The site considered here on guanyl-specific ribonuclease C2, from Aspergillus clavatus, poses a mixed chemical problem. It consists mostly of loops, with acidic, basic and aromatic side chains close together, so a binder has to cover nonpolar surface while compensating the polar groups it takes out of water.

Target sequence: DCDYTCGSHCYSASAVSDAQSAGYQLYSAGQSVGRSRYPHQYRNYEGFNFPVSGNYYEWPILSSGSTYNGGSPGADRVVFNDNDELAGLITHTGASGNGFVACSGW

Starting nanobody (VHH): QWQLVESGGGLVQAGGSLRLSCTASGFIFSLLFMGWYRQTAGNEREWVAWISTSGRTRYADSVKGRFTISRDNAKNTVYLQMNSLKPEDTAVYYCAAVQRDREDDEEEEYWGQGTPVTVSS

In silico complex, binder last:
Amino acid sequence: DCDYTCGSHCYSASAVSDAQSAGYQLYSAGQSVGRSRYPHQYRNYEGFNFPVSGNYYEWPILSSGSTYNGGSPGADRVVFNDNDELAGLITHTGASGNGFVACSGW
Amino acid sequence: QWQLVESGGGLVQAGGSLRLSCTASGFIFSLLFMGWYRQTAGNEREWVAWISTSGRTRYADSVKGRFTISRDNAKNTVYLQMNSLKPEDTAVYYCAAVQRDREDDEEEEYWGQGTPVTVSS
Repeated sequence: DCDYTCGSHCYSASAVSDAQSAGYQLYSAGQSVGRSRYPHQYRNYEGFNFPVSGNYYEWPILSSGSTYNGGSPGADRVVFNDNDELAGLITHTGASGNGFVACSGW
Repeated sequence: QWQLVESGGGLVQAGGSLRLSCTASGFIFSLLFMGWYRQTAGNEREWVAWISTSGRTRYADSVKGRFTISRDNAKNTVYLQMNSLKPEDTAVYYCAAVQRDREDDEEEEYWGQGTPVTVSS
């Protein structure tokens, strides 16, 4: 079924991998898209126990399956580190205020 | 206009306790991530403790088991209870707040002016 779930949004591992690749490609080029300049650093103020270390970056993953290109980022994020390792998925859905909660599957 | 105002610093003997307070105004307090940092002369600020909007706490290894961070959203105040103080805890303690923008996840950091703590042997 779903490899990852953020709120009611179901993501396959390949969808996550595709989103991660798109975000890391921009990160490695020193580039960003959108007014919010994704990907950008995620400082982990929520205190998630990610399985990989390093600096973390957040990148929108869209439930439509489209690659984020600078529009509305939606609620869900792929988090990856400096070495293109997947840290996890997080979402504003179900979080208090402007915070994040962990998506399931990681 | 926002403000972060620390209080509760002072001189205390080793083994003693202090409680620092930081009152925030000009914010929606329940949306703030809050924390404490400290700085000694000639060194970079060192993270001490953090409390999320949901109340999840984290601590630097050097203070775990001795310091407790808490928040009272009704009073717009974050606290740092410092027990079993050691001379190496001597520093200026700074309150920090982070506000995450609802639309774009941009994080804005805000800093207090600091409250000095001296732990004598």

All structures and binding outcomes here are computed predictions, not measurements. Numbering is sequential along each chain and follows no antibody scheme, and residues belong to the binder unless marked as the target's. Each design is built on, and compared with, the best so far, called the baseline.

## Design 1: position 58

With Arg58→Asn in CDR2, computed binding goes down. Arginine hydrogen-bonds to the backbone of target Asn44 and rests against target Gly47, whereas asparagine, probably too short, holds no lasting contact. Trp50 also loses its hydrogen bond to the backbone of target Tyr45, and a new salt bridge from Glu109 to target Arg43 does not compensate.

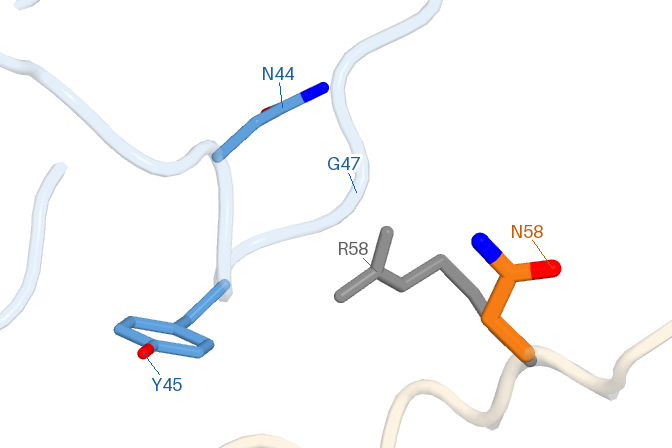
Arg58→Asn, with the old side chain in gray, the new one in orange, and target Asn44, Tyr45 and Gly47 in blue. The close-ups each come from a single predicted structure, whose polar contacts are dashed; the description keeps to bonds found in a majority of the models.

## Design 2: positions 53, 102 and 106

Thr53→Asn in CDR2, with Arg102→Gly and Glu106→Arg in CDR3, is favored by the calculation. Arg106 hydrogen-bonds to the backbone of target Ser36 and lies against target His40, where glutamate only grazes the serine. Gly102 gives up packing against target Asn98, Asn53 stays peripheral, and Arg56 loses a hydrogen bond to the backbone of target Glu46. This comparison cannot divide the credit, and all three replacements enter the baseline.

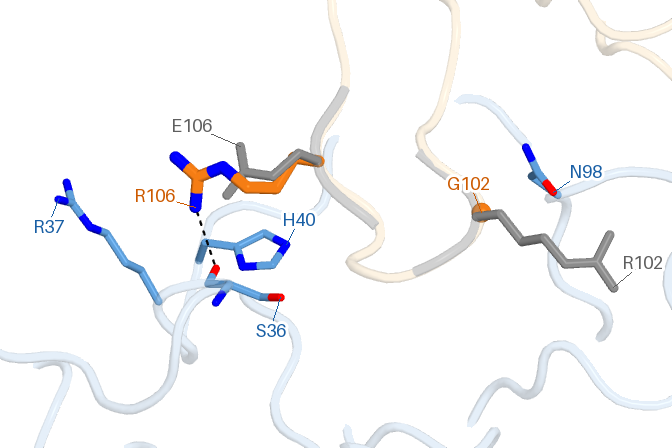
Glu106→Arg and Arg102→Gly with target Ser36, Arg37, His40 and Asn98.

## Design 3: position 101

Asp101→Asn in CDR3 scores slightly above the baseline and is kept. It removes a negative charge with little change in shape. Either side chain only brushes target Asn98, so the contacts do not explain the gain.

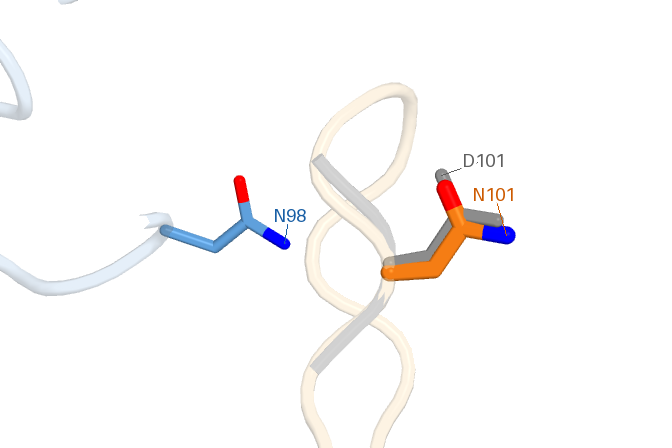
Asp101→Asn beside target Asn98.

## Design 4: position 53

The predicted effect of Asn53→Met is negative. In the current baseline, asparagine hydrogen-bonds to the backbone of target Ser96, and methionine trades that for nonpolar contact with target Gly99. Leu31 and Arg58 lose their packing, and Trp50 its hydrogen bond, suggesting that the longer side chain shifts how the binder sits.

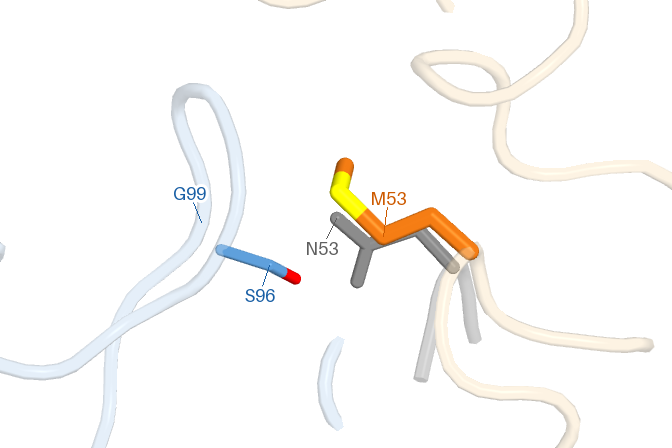
Asn53→Met with target Ser96 and Gly99.

## Design 5: position 58

Arg58→Asn, made on the updated baseline, leaves computed binding about the same and is not adopted. Contact with target Gly47 disappears, as does the salt bridge from Glu109 to target Arg43. Here Arg58 has no hydrogen bond to target Asn44 to lose, which may be why the replacement costs less than in design 1.

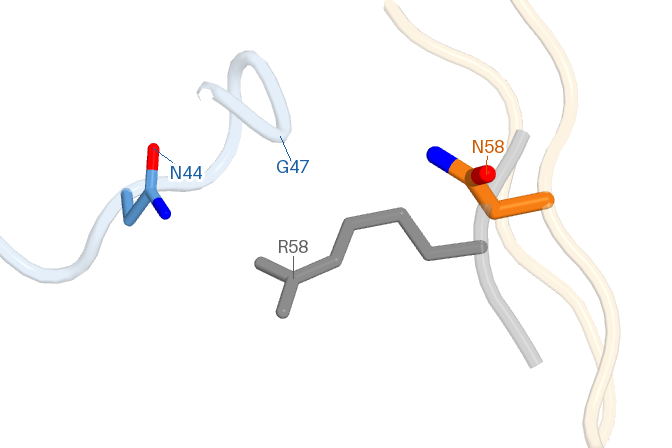
Arg58→Asn near target Asn44 and Gly47.

## Design 6: positions 31 and 34

Leu31→Ser and Met34→Leu, both in CDR1, together score level with the baseline and are not kept. Serine gives up leucine's contact with target Gly97, and neither residue at 34 engages the target. Asn53's hydrogen bond and Glu109's salt bridge also go, so these contacts appear dispensable in this setting.

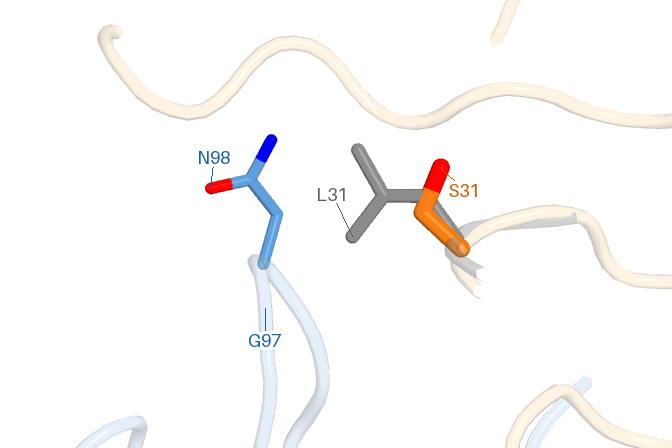
Leu31→Ser with target Gly97 and Asn98.

## Design 7: positions 103 and 109

Combining Glu103→Trp and Glu109→Tyr in CDR3 is expected to reduce affinity. Glu103 only skims target Arg35 and Ser36, while tryptophan lies against target Ala75 and His92 and bonds through its backbone to target Arg77 and His92. Tyr109 keeps a hydrogen bond to target Tyr45 but cannot form the salt bridge with target Arg43. Removing two acids near target arginines may outweigh the added contacts, though other positions rearrange too.

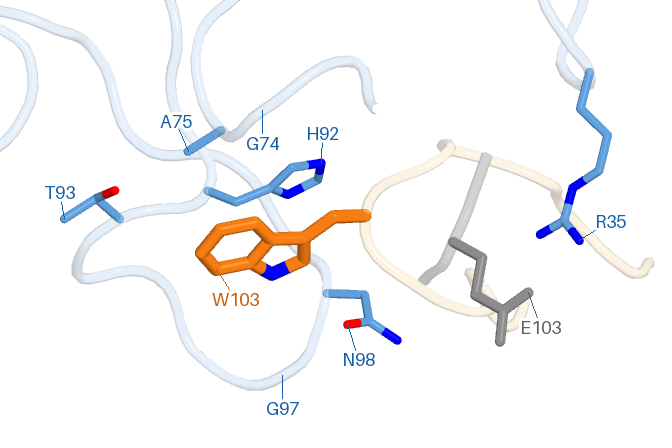
Glu103→Trp among target residues including Arg35, Ala75 and His92.

## Design 8: positions 101 and 106

Asn101→Asp and Arg106→Glu restore two starting residues, with no clear change in computed binding. Position 106 loses its hydrogen bond to target Ser36 but also stops placing a positive charge near target Arg37, and these effects may cancel. Position 101 stays marginal, while Arg56 and Arg58 gain contacts. The baseline stands, but the result hints that design 2 owes more to its other replacements than to Arg106.

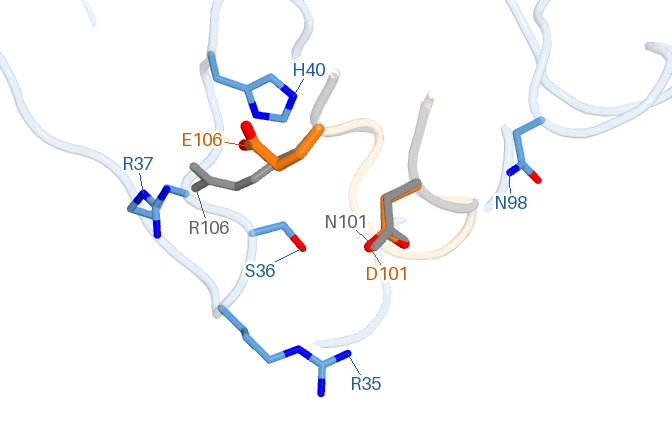
Arg106→Glu and Asn101→Asp with target Arg35, Ser36, Arg37, His40 and Asn98.

## Design 9: position 33

Phe33→Tyr in CDR1 is disfavored by the calculation. The ring still sits against target Tyr45 and Glu46, and its hydroxyl adds a hydrogen bond to that glutamate. However, Trp50 and Asn53 lose their bonds to the target backbone, so accommodating the hydroxyl may cost more than it returns.

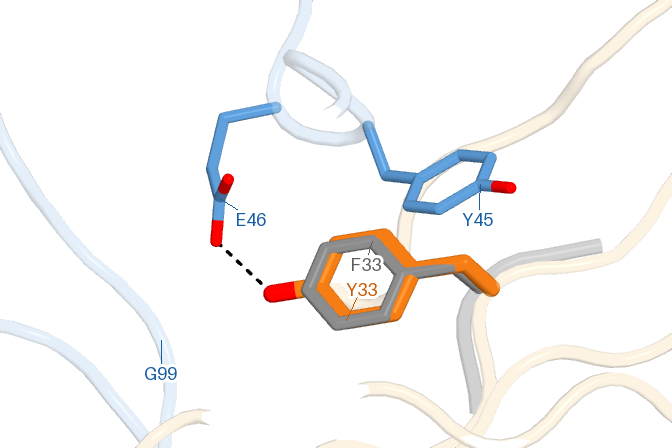
Phe33→Tyr with target Tyr45, Glu46 and Gly99.

## Design 10: positions 31, 100 and 105

With Leu31→Gln, Arg100→Phe and Asp105→Phe, computed binding goes down sharply, and no reliable bound structure emerges. In the baseline, Leu31 touches target Gly97, while Arg100 in CDR3 forms a salt bridge with target Glu46 and hydrogen-bonds to target Asn98. Asp105 pairs with target Arg77 and hydrogen-bonds to target Tyr38 and His92. Phenylalanine cannot reproduce either charged side chain's polar chemistry, a likely cause, although no replacement is isolated.

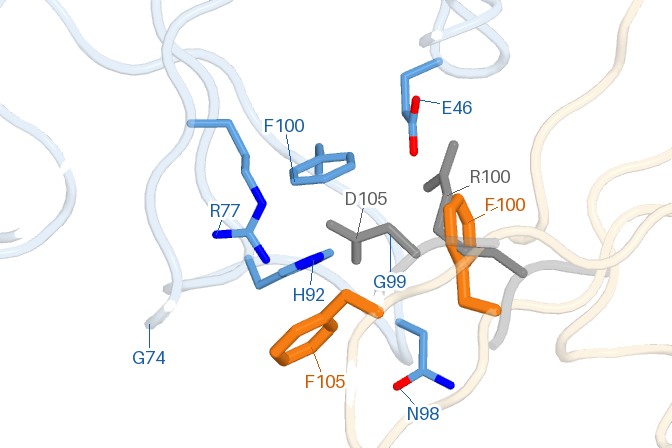
Arg100→Phe and Asp105→Phe with target residues including Glu46, Arg77, His92 and Asn98.

## Design 11: positions 52 and 109

Ser52→Met in CDR2 plus Glu109→Tyr scores below the baseline. Methionine presses against target Tyr45 and Glu46, where serine makes little contact, and may crowd its neighbors: Phe33 loses contact with that glutamate and Trp50 loses its hydrogen bond. Tyr109 hydrogen-bonds to target Arg43 and Tyr45 but forfeits the salt bridge. Both designs containing Tyr109 are disfavored, though neither tests it alone.

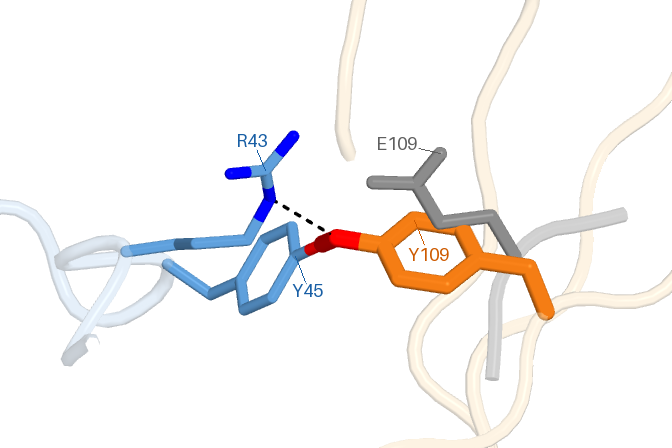
Glu109→Tyr beside target Arg43 and Tyr45.

## Design 12: positions 31 and 99

For Leu31→Ser with Gln99→Arg in CDR3, the predicted effect is slightly positive, and both are carried forward. Serine again drops the contact with target Gly97, and neither residue at 99 has a consistent target partner. The contacts offer no explanation for this small improvement.

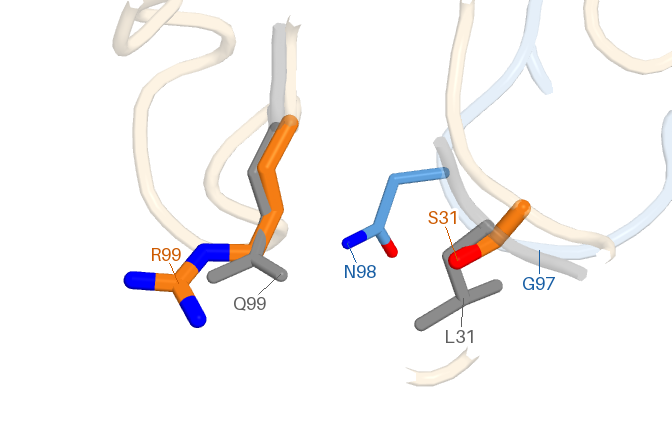
Leu31→Ser and Gln99→Arg with target Gly97 and Asn98.

## Design 13: position 106

Arg106→Gly is essentially neutral in the calculation, so arginine stays. As in design 8, losing the hydrogen bond to target Ser36 may be offset by less repulsion from target Arg37. Glu109 also lets go of target Arg43 and Tyr45, while Glu107 takes over the salt bridge, suggesting that the loop's acids can cover for one another.

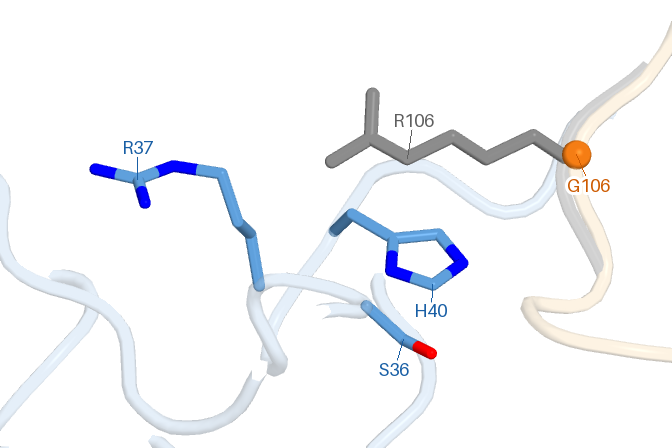
Arg106→Gly with target Ser36, Arg37 and His40.

## Design 14: positions 53, 58 and 98

Asn53→Ser, Arg58→Asn and Val98→Phe together are expected to reduce affinity greatly, and the binder cannot be placed with confidence. In the baseline, Asn53 is peripheral, Arg58 again bonds to target Asn44, and Val98 in CDR3 sits against target Tyr45. Arg58→Asn alone is never this damaging, so a bulky ring crowding that tyrosine is a plausible but unproven cause.

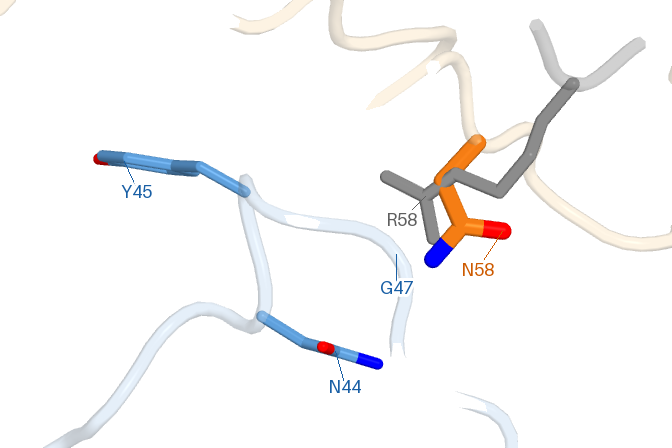
Arg58→Asn with target Asn44, Tyr45 and Gly47.

## Design 15: position 33

Phe33→Arg scores far below the baseline and yields no trustworthy complex. A flexible, charged side chain replaces the ring that covers target Tyr45 and Glu46. Although an acid is nearby, this position seems to need a closely fitting nonpolar surface, consistent with the milder penalty for tyrosine.

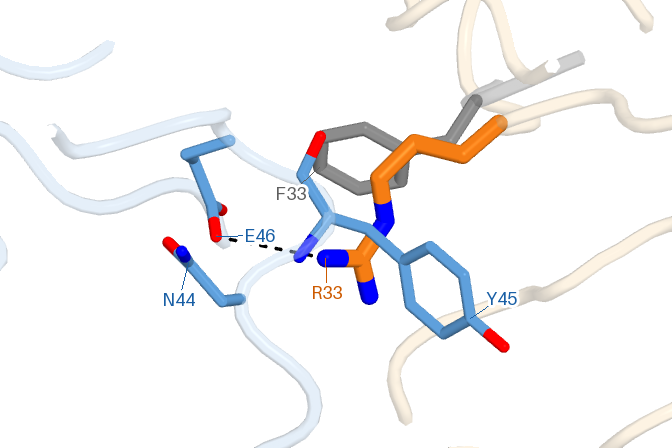
Phe33→Arg near target Asn44, Tyr45 and Glu46.

## Design 16: positions 100, 101 and 105

Arg100→Trp, Asn101→Gln and Asp105→Gln are strongly disfavored by the calculation, which leaves the bound geometry uncertain. Asn101 has little contact to lose, but the other replacements remove the charges that pair with target Glu46 and Arg77. This echoes design 10, again without separating position 100 from 105.

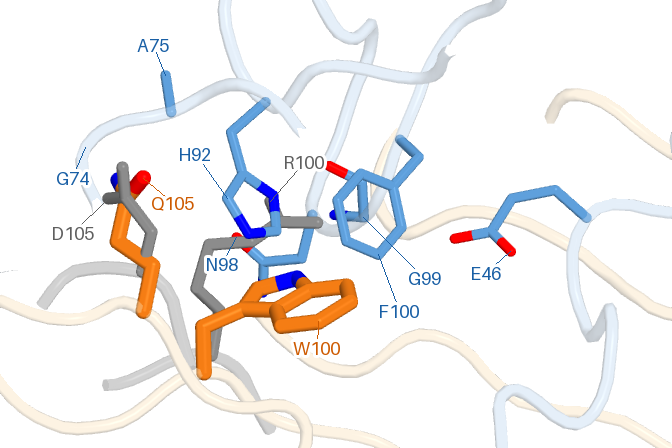
Arg100→Trp and Asp105→Gln, with the old binder overlaid on the new pose, near target Glu46, His92, Asn98 and Phe100.

## Design 17: position 102

Gly102→Arg restores the starting residue, and computed binding goes down. Arginine adds packing and a hydrogen bond to target Asn98, which glycine hardly reaches, but Asp105 loses contact with target Phe100. Glycine may permit a loop shape that seats Asp105 better. It is retained, and this single replacement supports its contribution to design 2.

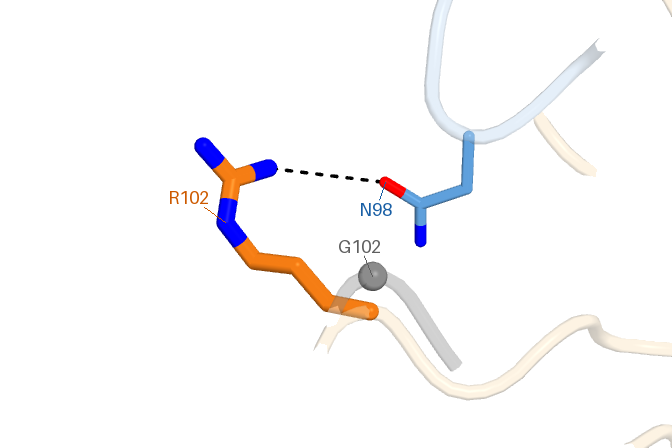
Gly102→Arg beside target Asn98.

## The resulting nanobody

The best overall is design 12, carrying Leu31→Ser, Thr53→Asn, Gln99→Arg, Asp101→Asn, Arg102→Gly and Glu106→Arg. Its computed binding is far better than the starting nanobody's, and its interface is predicted with moderate confidence.

Final sequence: QWQLVESGGGLVQAGGSLRLSCTASGFIFSSLFMGWYRQTAGNEREWVAWISNSGRTRYADSVKGRFTISRDNAKNTVYLQMNSLKPEDTAVYYCAAVRRNGEDDREEEYWGQGTPVTVSS

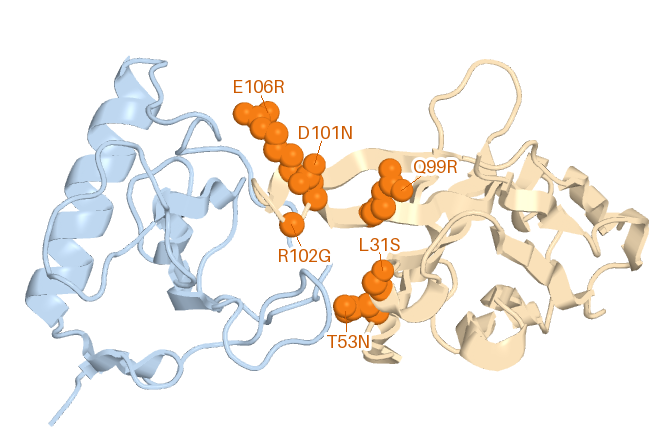
The final complex, with the target in pale blue, the binder in pale orange and the side chains that differ from the start as orange spheres.

## What this target asks of a binder

The predictions favor a snug nonpolar patch around target Tyr45, formed by Phe33, Trp50 and Val98, with a small residue at 52. The evidence is most direct for Phe33. Alongside, the long side chains of Arg56 and Arg58 reach the backbone of the same target loop, and an acid at 109 or 107 can pair with target Arg43.

In CDR3, they favor complementary charges, with Arg100 facing target Glu46 and Asp105 facing target Arg77, Tyr38 and His92, although these two are only tested together. Glycine is preferred to arginine at 102, while positions 31 and 106 are more tolerant.

The calculations argue against tyrosine or arginine at 33, methionine at 53, and combinations that add bulk around target Tyr45 or swap CDR3 charges for aromatic rings. Several disfavored replacements gain contacts of their own while neighbors lose theirs, so predicted binding at this site is best served by side chains that leave the central packing and charge pairs undisturbed.